The target is ribonuclease P from Acrobeloides nanus.

Target sequence: MSKNSLRRLTFQLEVSSQTEFDPMQFRELIECSLKTLLGVAGPSYTFGEYDPQTQKGSIIVNSNDLNQIWATLSLYGRHLHHNIALHLNSITIPNE

Starting minibinder sequence: SEEEEKFMKFLRMLHRVAQKLNEAIYNGDEKEVDKIVDDLIKETEKVVKKASPSLRSNIISLLTAFGTVLPKLNKKAGKRILSFAKKLQ

This is the structural model for those sequences.
Amino acid sequence: MSKNSLRRLTFQLEVSSQTEFDPMQFRELIECSLKTLLGVAGPSYTFGEYDPQTQKGSIIVNSNDLNQIWATLSLYGRHLHHNIALHLNSITIPNE
Amino acid sequence: SEEEEKFMKFLRMLHRVAQKLNEAIYNGDEKEVDKIVDDLIKETEKVVKKASPSLRSNIISLLTAFGTVLPKLNKKAGKRILSFAKKLQ
């Protein structure tokens, strides 16, 4: 198994209501999407940074899970009565 | 690299498709869901015909993941996309 298998997914969060999400709300959105569509025993991930002013955030995932996690986040369009979209900005190798 | 840019272009298109699907599914508009899937299949066939073996493999992997998750929202659409991905292999 390759040890350099981590990828950083960076998103721009869009909320139709123009509500600003704070870092906890961003984390809850990610957690809810993955639990809802992949179940509680879904793949591991860690949170990167989230900037509430720009609503840009990131997560770090194993490359083997990248497609599944991306698909989930792309298909998750409703969160706590908000219409939302997570727009993928980039896929990078962490710490590069 | 040019291969990475072609993959990212496809990924961004599929991301847009995912958002359209979510909206159509939420609205219960099954005719729109069918049209979105039809368009995705047609567009993907054009891309894979010109794709390198590496790009083709990456597209199939992405579509398989997409079709594996999508049944949670719409079973028919998910089955259609998984069937299509298997056909491309």

Every structure and binding effect described here is inferred by computation, and none has been measured.

## Mutant 1: Positions 11 and 14

Two mutations in the binder's first helix, leucine 11 to phenylalanine and leucine 14 to phenylalanine, are together predicted to diminish binding greatly relative to the starting design, our initial baseline. Both leucines rest against target Trp70, and Leu11 also meets target Leu88. The rings keep these contacts and Phe11 reaches target Ile91, but binder His15 loses its hydrogen bond to target Ser74. The added bulk may disturb the neighbors' fit.

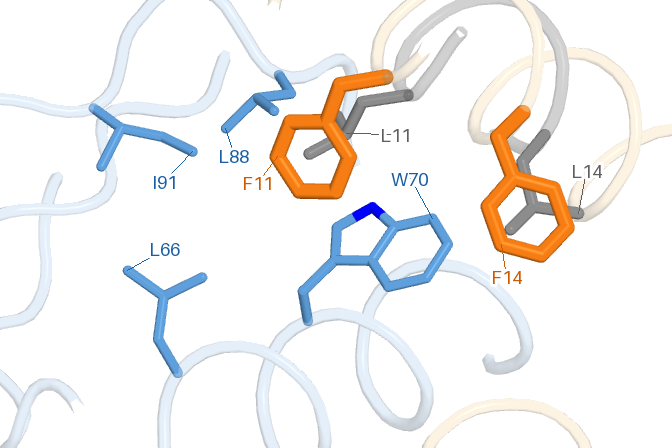
Leucines 11 and 14 to phenylalanine near target Trp70, Leu88 and Ile91, with old side chains gray, new ones orange and target residues blue. The close-ups each come from a single predicted structure, whose polar contacts are dashed; the discussion ignores those that don't recur across predictions.

## Mutant 2: Position 19

Changing glutamine 19 to histidine in helix 1 leaves predicted binding about the same. The glutamine only grazes the target, whereas histidine lies against target Ser74 and Ala85 and hydrogen-bonds to the Ser74 backbone. Extra contacts need not bring a net benefit, and the mutation is not kept.

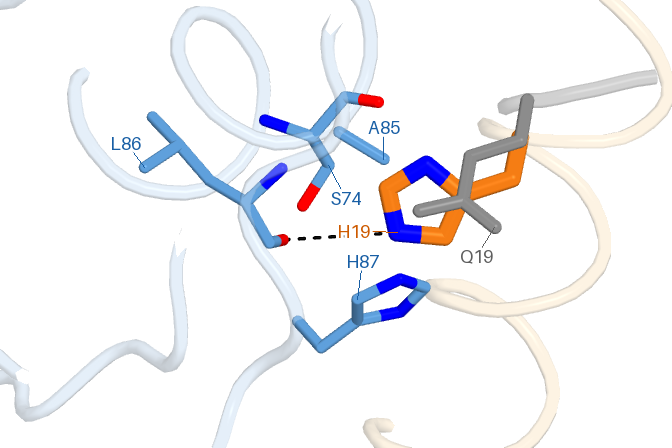
Glutamine 19 to histidine beside target Ser74, Ala85, Leu86 and His87.

## Mutant 3: Positions 14 and 62

For leucine 14 to serine with leucine 62 to glycine, the predicted effect is strongly negative. These binder leucines converge on target Trp70 from helices 1 and 3, and Leu62 also meets target Asn67. Their small replacements hardly reach the target. Uncovering the tryptophan is a likely cost, and glycine may also loosen helix 3.

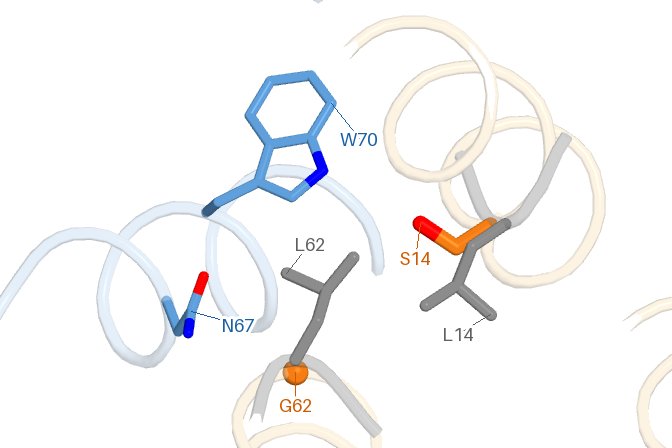
Leucine 62 to glycine and leucine 14 to serine, with target Asn67 and Trp70.

## Mutant 4: Position 70

In helix 3, leucine 70 to lysine is predicted to diminish binding sharply. The leucine sits against target Leu75, while lysine finds no lasting partner on the target. Binder His15 and Asn22 also lose hydrogen bonds to the target backbone, suggesting that a charge in this hydrophobic spot unsettles helix 1 as well.

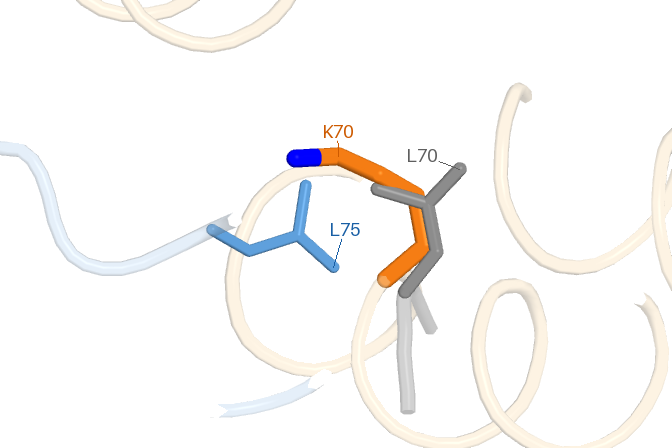
Leucine 70 to lysine next to target Leu75.

## Mutant 5: Position 65

Mutating alanine 65 to isoleucine in helix 3 has a large negative predicted effect. Alanine touches target Asn67, and isoleucine extends to target Gln68 too, but the hydrogen bond from binder Ser61 to Asn67 disappears. A branched side chain may be too bulky where the two helices approach closely.

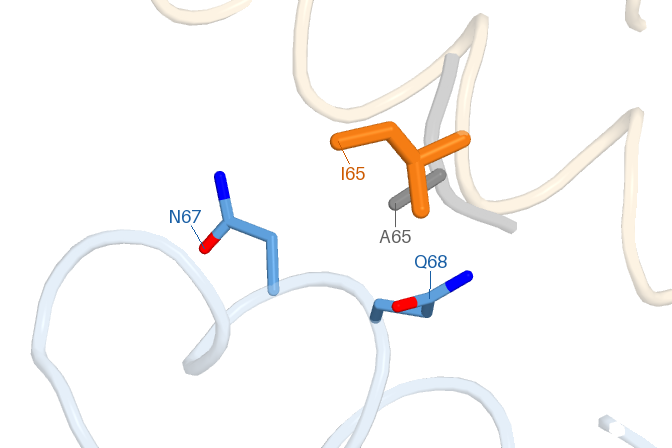
Alanine 65 to isoleucine beside target Asn67 and Gln68.

## Mutant 6: Positions 70 and 72

Leucine 70 to isoleucine and lysine 72 to arginine, both in helix 3, are predicted to diminish binding substantially. Each keeps its target partner, Leu75 and Leu37 respectively, and arginine adds hydrogen bonds to the backbone of target Thr36 and Leu37. Binder Val69 loses touch with target Ala71, but the contacts do not readily explain so large a drop.

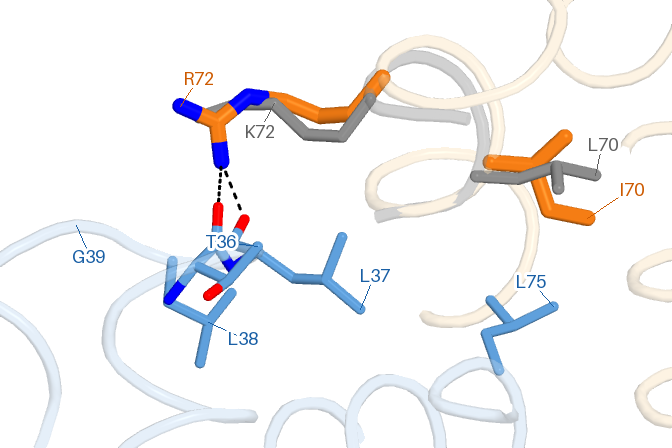
Lysine 72 to arginine and leucine 70 to isoleucine, with target Thr36, Leu37 and Leu75.

## Mutant 7: Positions 14 and 70

Pairing leucine 14 to lysine with leucine 70 to methionine gives a strongly negative predicted effect. The new side chains still reach target Trp70 and Leu75, respectively. However, binder Phe66 leaves the tryptophan, and binder His15 loses its hydrogen bond to target Ser74. Either the charge of lysine or the flexibility of methionine could weaken the hydrophobic packing.

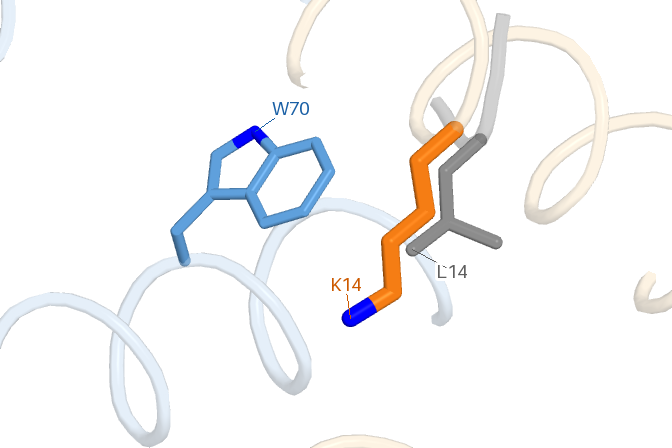
Leucine 14 to lysine beside target Trp70.

## Mutant 8: Positions 15 and 18

Histidine 15 to alanine, together with alanine 18 to threonine, is predicted to diminish binding greatly. From helix 1, the histidine touches target His87 and hydrogen-bonds to target Ser74 and the Leu86 backbone. Alanine does none of this. Binder Thr18 retains the contacts with target Ser74 and Leu75, so the missing histidine is a plausible cause, though crowding by threonine cannot be excluded.

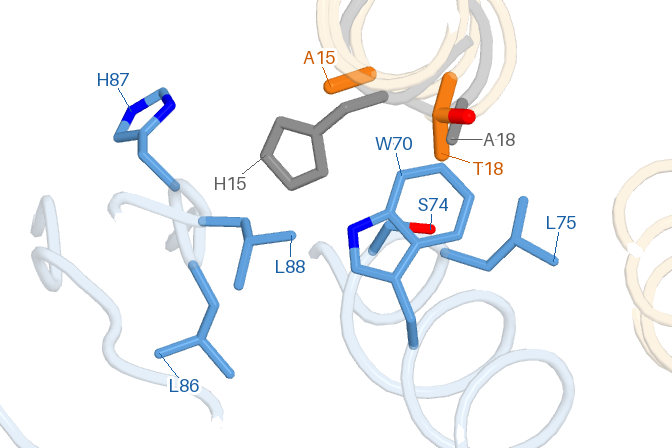
Histidine 15 to alanine and alanine 18 to threonine, with target Trp70, Ser74, Leu75, Leu86 and His87.

## Mutant 9: Positions 18 and 69

With alanine 18 to phenylalanine and valine 69 to histidine, the predicted effect is strongly negative. In the baseline, binder Ala18 lies against target Ser74 and Leu75, and binder Val69 against target Leu37, Ala71 and Leu75. The mutant cannot be placed reliably on the target, so its contacts are unknown. Two rings may simply not fit around Leu75.

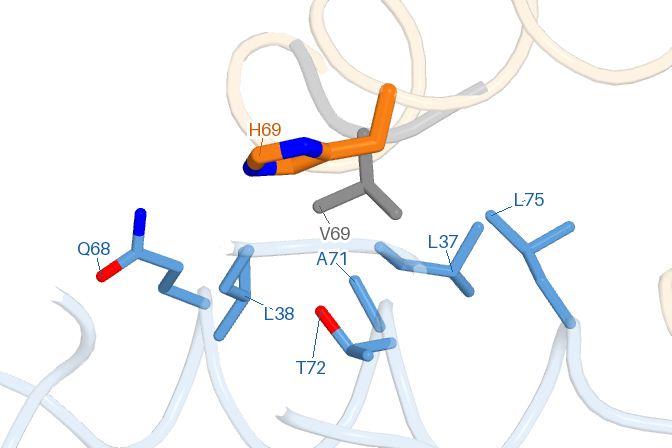
Valine 69 to histidine, with target Leu37, Ala71, Thr72 and Leu75.

## Mutant 10: Position 73

The predicted effect of leucine 73 to tyrosine in helix 3 is roughly neutral. Tyrosine keeps the contact with target Leu75 and gives up target Leu37, while binder Leu11 gains target Ile91 and binder His15 changes hydrogen-bond partners. The position appears to tolerate an aromatic ring, but the baseline retains leucine.

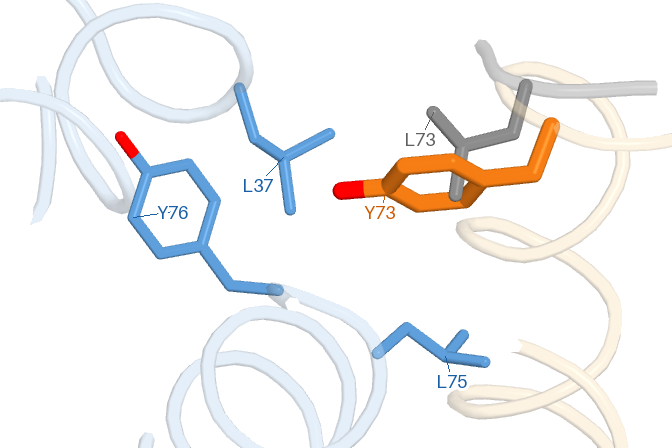
Leucine 73 to tyrosine near target Leu37, Leu75 and Tyr76.

## Mutant 11: Positions 8 and 70

Methionine 8 to arginine plus leucine 70 to arginine is predicted to diminish binding severely. In the baseline, binder Met8 only brushes target Leu88 and Ile91, while binder Leu70 contacts target Leu75. No dependable arrangement emerges for the mutant. The result echoes that of lysine at position 70, although the arginine at position 8 may contribute.

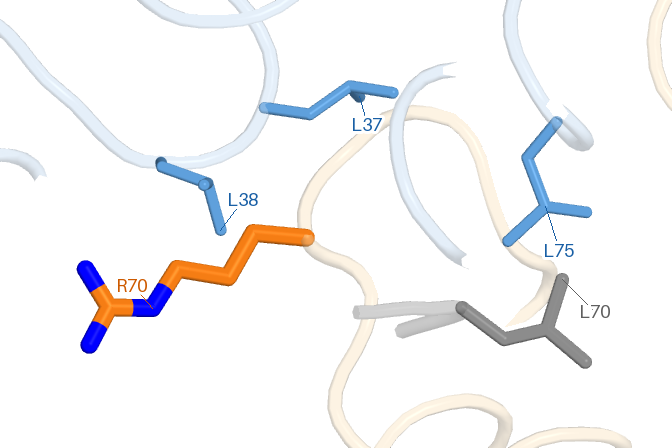
Leucine 70 to arginine near target Leu37, Leu38 and Leu75, with the mutant superimposed on the baseline's pose.

## Mutant 12: Positions 14 and 66

Combining leucine 14 to phenylalanine with phenylalanine 66 to leucine has a negative predicted effect. In effect, a ring moves from helix 3 to helix 1. Binder Phe14 keeps target Trp70 and adds target Ala71, while binder Leu66 holds only target Leu75. Binder positions 62 and 66 both lose the tryptophan, which may outweigh the new contacts.

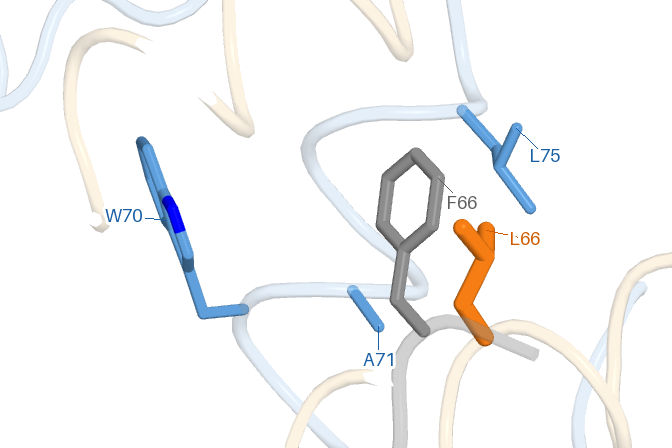
Phenylalanine 66 to leucine, with target Trp70, Ala71 and Leu75.

## Mutant 13: Position 22

In helix 1, asparagine 22 to aspartate is predicted to boost binding. Asparagine touches target Gly77 and hydrogen-bonds to target Arg78 and the Leu75 backbone. Aspartate, similar in size but negatively charged, forms a salt bridge and a backbone hydrogen bond with Arg78. This pairing plausibly outweighs contacts lost by binder His15 and Phe66. The mutant becomes the baseline.

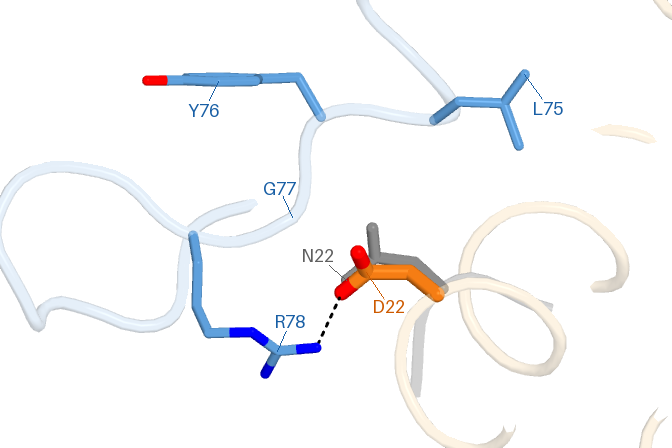
Asparagine 22 to aspartate beside target Leu75, Tyr76, Gly77 and Arg78.

## Mutant 14: Positions 23 and 72

On the Asp22 baseline, glutamate 23 to glutamine with lysine 72 to glutamate has a large negative predicted effect. Binder position 23 still only skims target Arg78, and position 72 still rests on target Leu37, so the contacts offer no explanation. Both mutations alter charge, leaving longer-range electrostatics as one possibility.

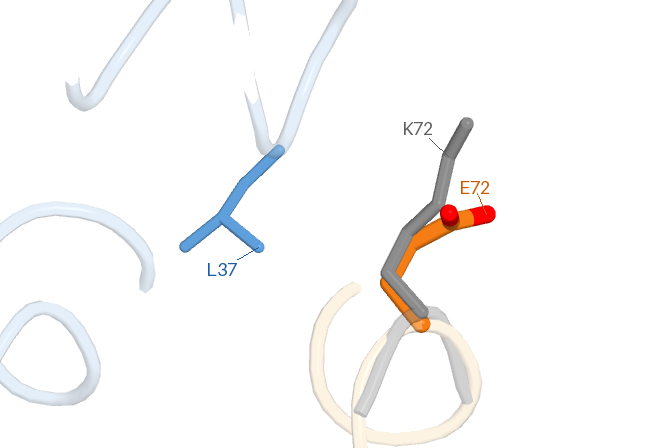
Lysine 72 to glutamate next to target Leu37.

## Mutant 15: Position 70

Leucine 70 to isoleucine, now made alone, is predicted to diminish binding. Contact with target Leu75 persists, but binder Leu11 parts from target Leu88, and binder Asp22 loses its backbone hydrogen bond with target Arg78. Since the two isomers are similarly hydrophobic, shape seems to matter here too: isoleucine branches closer to the backbone.

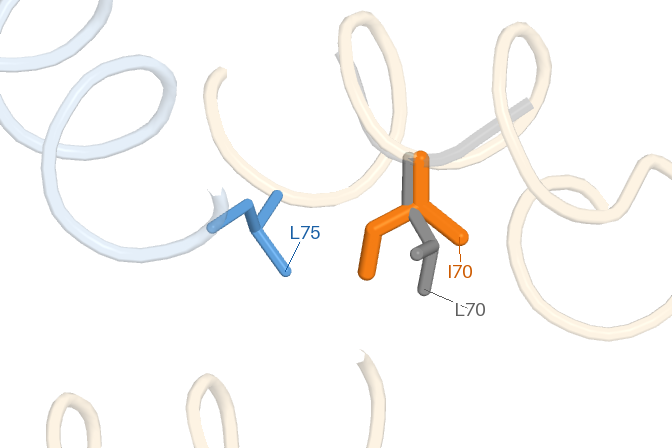
Leucine 70 to isoleucine beside target Leu75.

## Mutant 16: Position 26

Changing tyrosine 26 to glutamine in helix 1 makes little difference to predicted binding. Both side chains lie against target Arg78, and glutamine adds a hydrogen bond to it. Meanwhile, binder Asp22 loses its salt bridge and backbone hydrogen bond with that arginine. The gain and losses may cancel, and the baseline is unchanged.

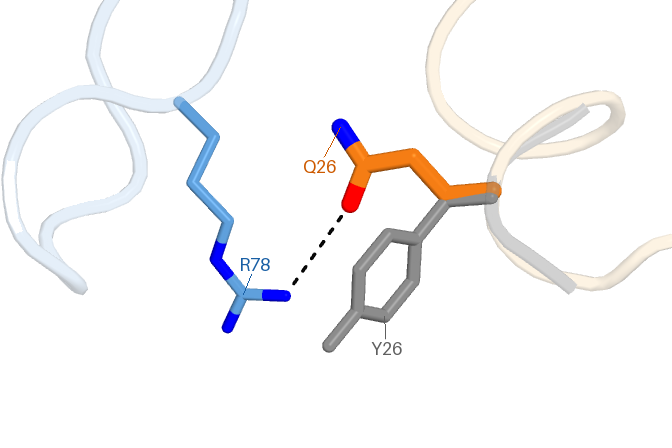
Tyrosine 26 to glutamine next to target Arg78.

## Mutant 17: Positions 11 and 26

For leucine 11 to methionine with tyrosine 26 to arginine, the predicted effect is positive. The flexible methionine keeps target Trp70 and Leu88 and also reaches target Ile91. Binder Arg26 lies against target Arg78 as tyrosine did, but brings like charges together, which is normally unfavorable. Binder Asp22 exchanges its bonds with Arg78 for contact with target Leu75 and a hydrogen bond to the target Gly77 backbone.

Better hydrophobic packing or this rearrangement could explain the gain, but neither mutation is tested alone. Both enter the baseline.

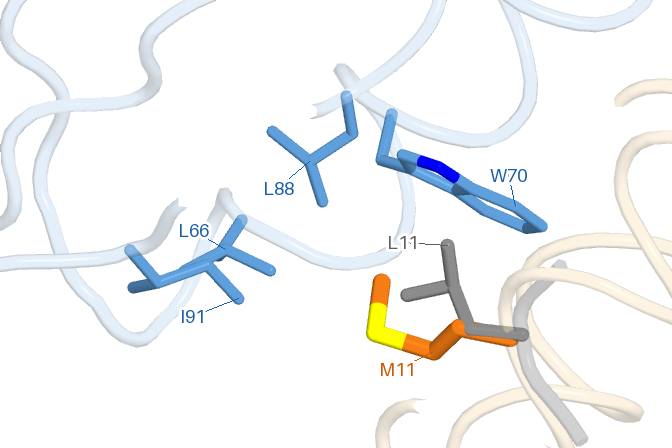
Leucine 11 to methionine among target Leu66, Trp70, Leu88 and Ile91.

## Mutant 18: Positions 11 and 15

Methionine 11 to threonine and histidine 15 to glutamine are together predicted to diminish binding. The shorter threonine keeps target Trp70 but loses target Leu88 and Ile91. Histidine hydrogen-bonds to target Ser74 and His87 in this baseline, whereas glutamine bonds only to the target Leu86 backbone. Either loss could matter, and neither mutation is kept.

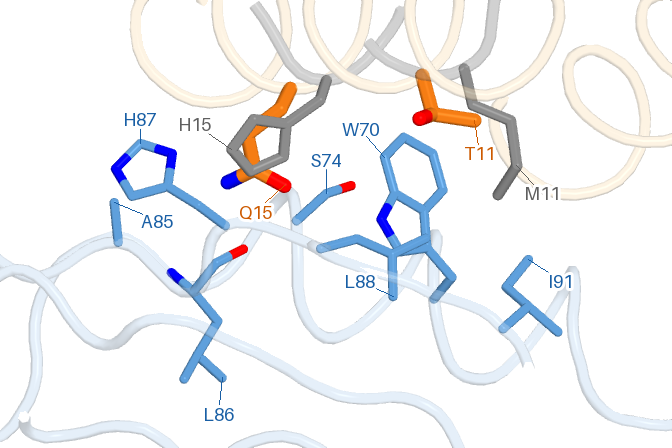
Histidine 15 to glutamine and methionine 11 to threonine, with target Trp70, Ser74, Leu86, His87, Leu88 and Ile91.

## What the predictions favor

The best design overall is mutant 17, which carries leucine 11 to methionine, asparagine 22 to aspartate and tyrosine 26 to arginine. It is predicted to bind better than the starting design, and its interface is modelled with confidence.

Final sequence: SEEEEKFMKFMRMLHRVAQKLDEAIRNGDEKEVDKIVDDLIKETEKVVKKASPSLRSNIISLLTAFGTVLPKLNKKAGKRILSFAKKLQ

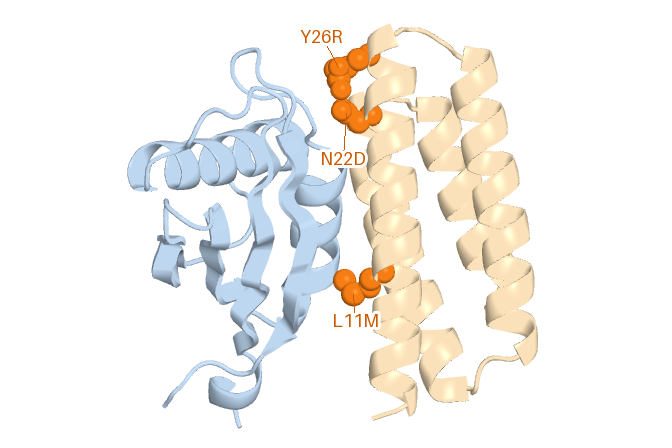
The final complex, with the target pale blue, the binder pale orange and side chains that differ from the start as orange spheres.

The predictions favor a binder that covers target Trp70 and Leu75 with well-fitted hydrophobic side chains. Binder Met11, Leu14 and Leu62 surround the tryptophan, with Met11 extending to target Leu88 and Ile91. Binder Ala18, Phe66, Val69, Leu70 and Leu73 gather around Leu75. Leucine is preferred at position 70, while position 73 also accepts tyrosine.

Among the binder's polar residues, the predictions support histidine at 15, facing target Ser74 and His87, although it is only replaced in double mutants. Aspartate at 22, beside the target's Gly77 and Arg78 loop, is the one mutation predicted to help by itself, though its salt bridge is absent from the final model.

The changes to avoid are charge or early branching at binder position 70 and bulk at 65. Paired mutations also caution against shrinking 14 and 62, placing rings at 11 and 14 or at 18 and 69, and neutralizing 23 while reversing the charge at 72. Added contacts appear useful only when the surrounding fit is preserved.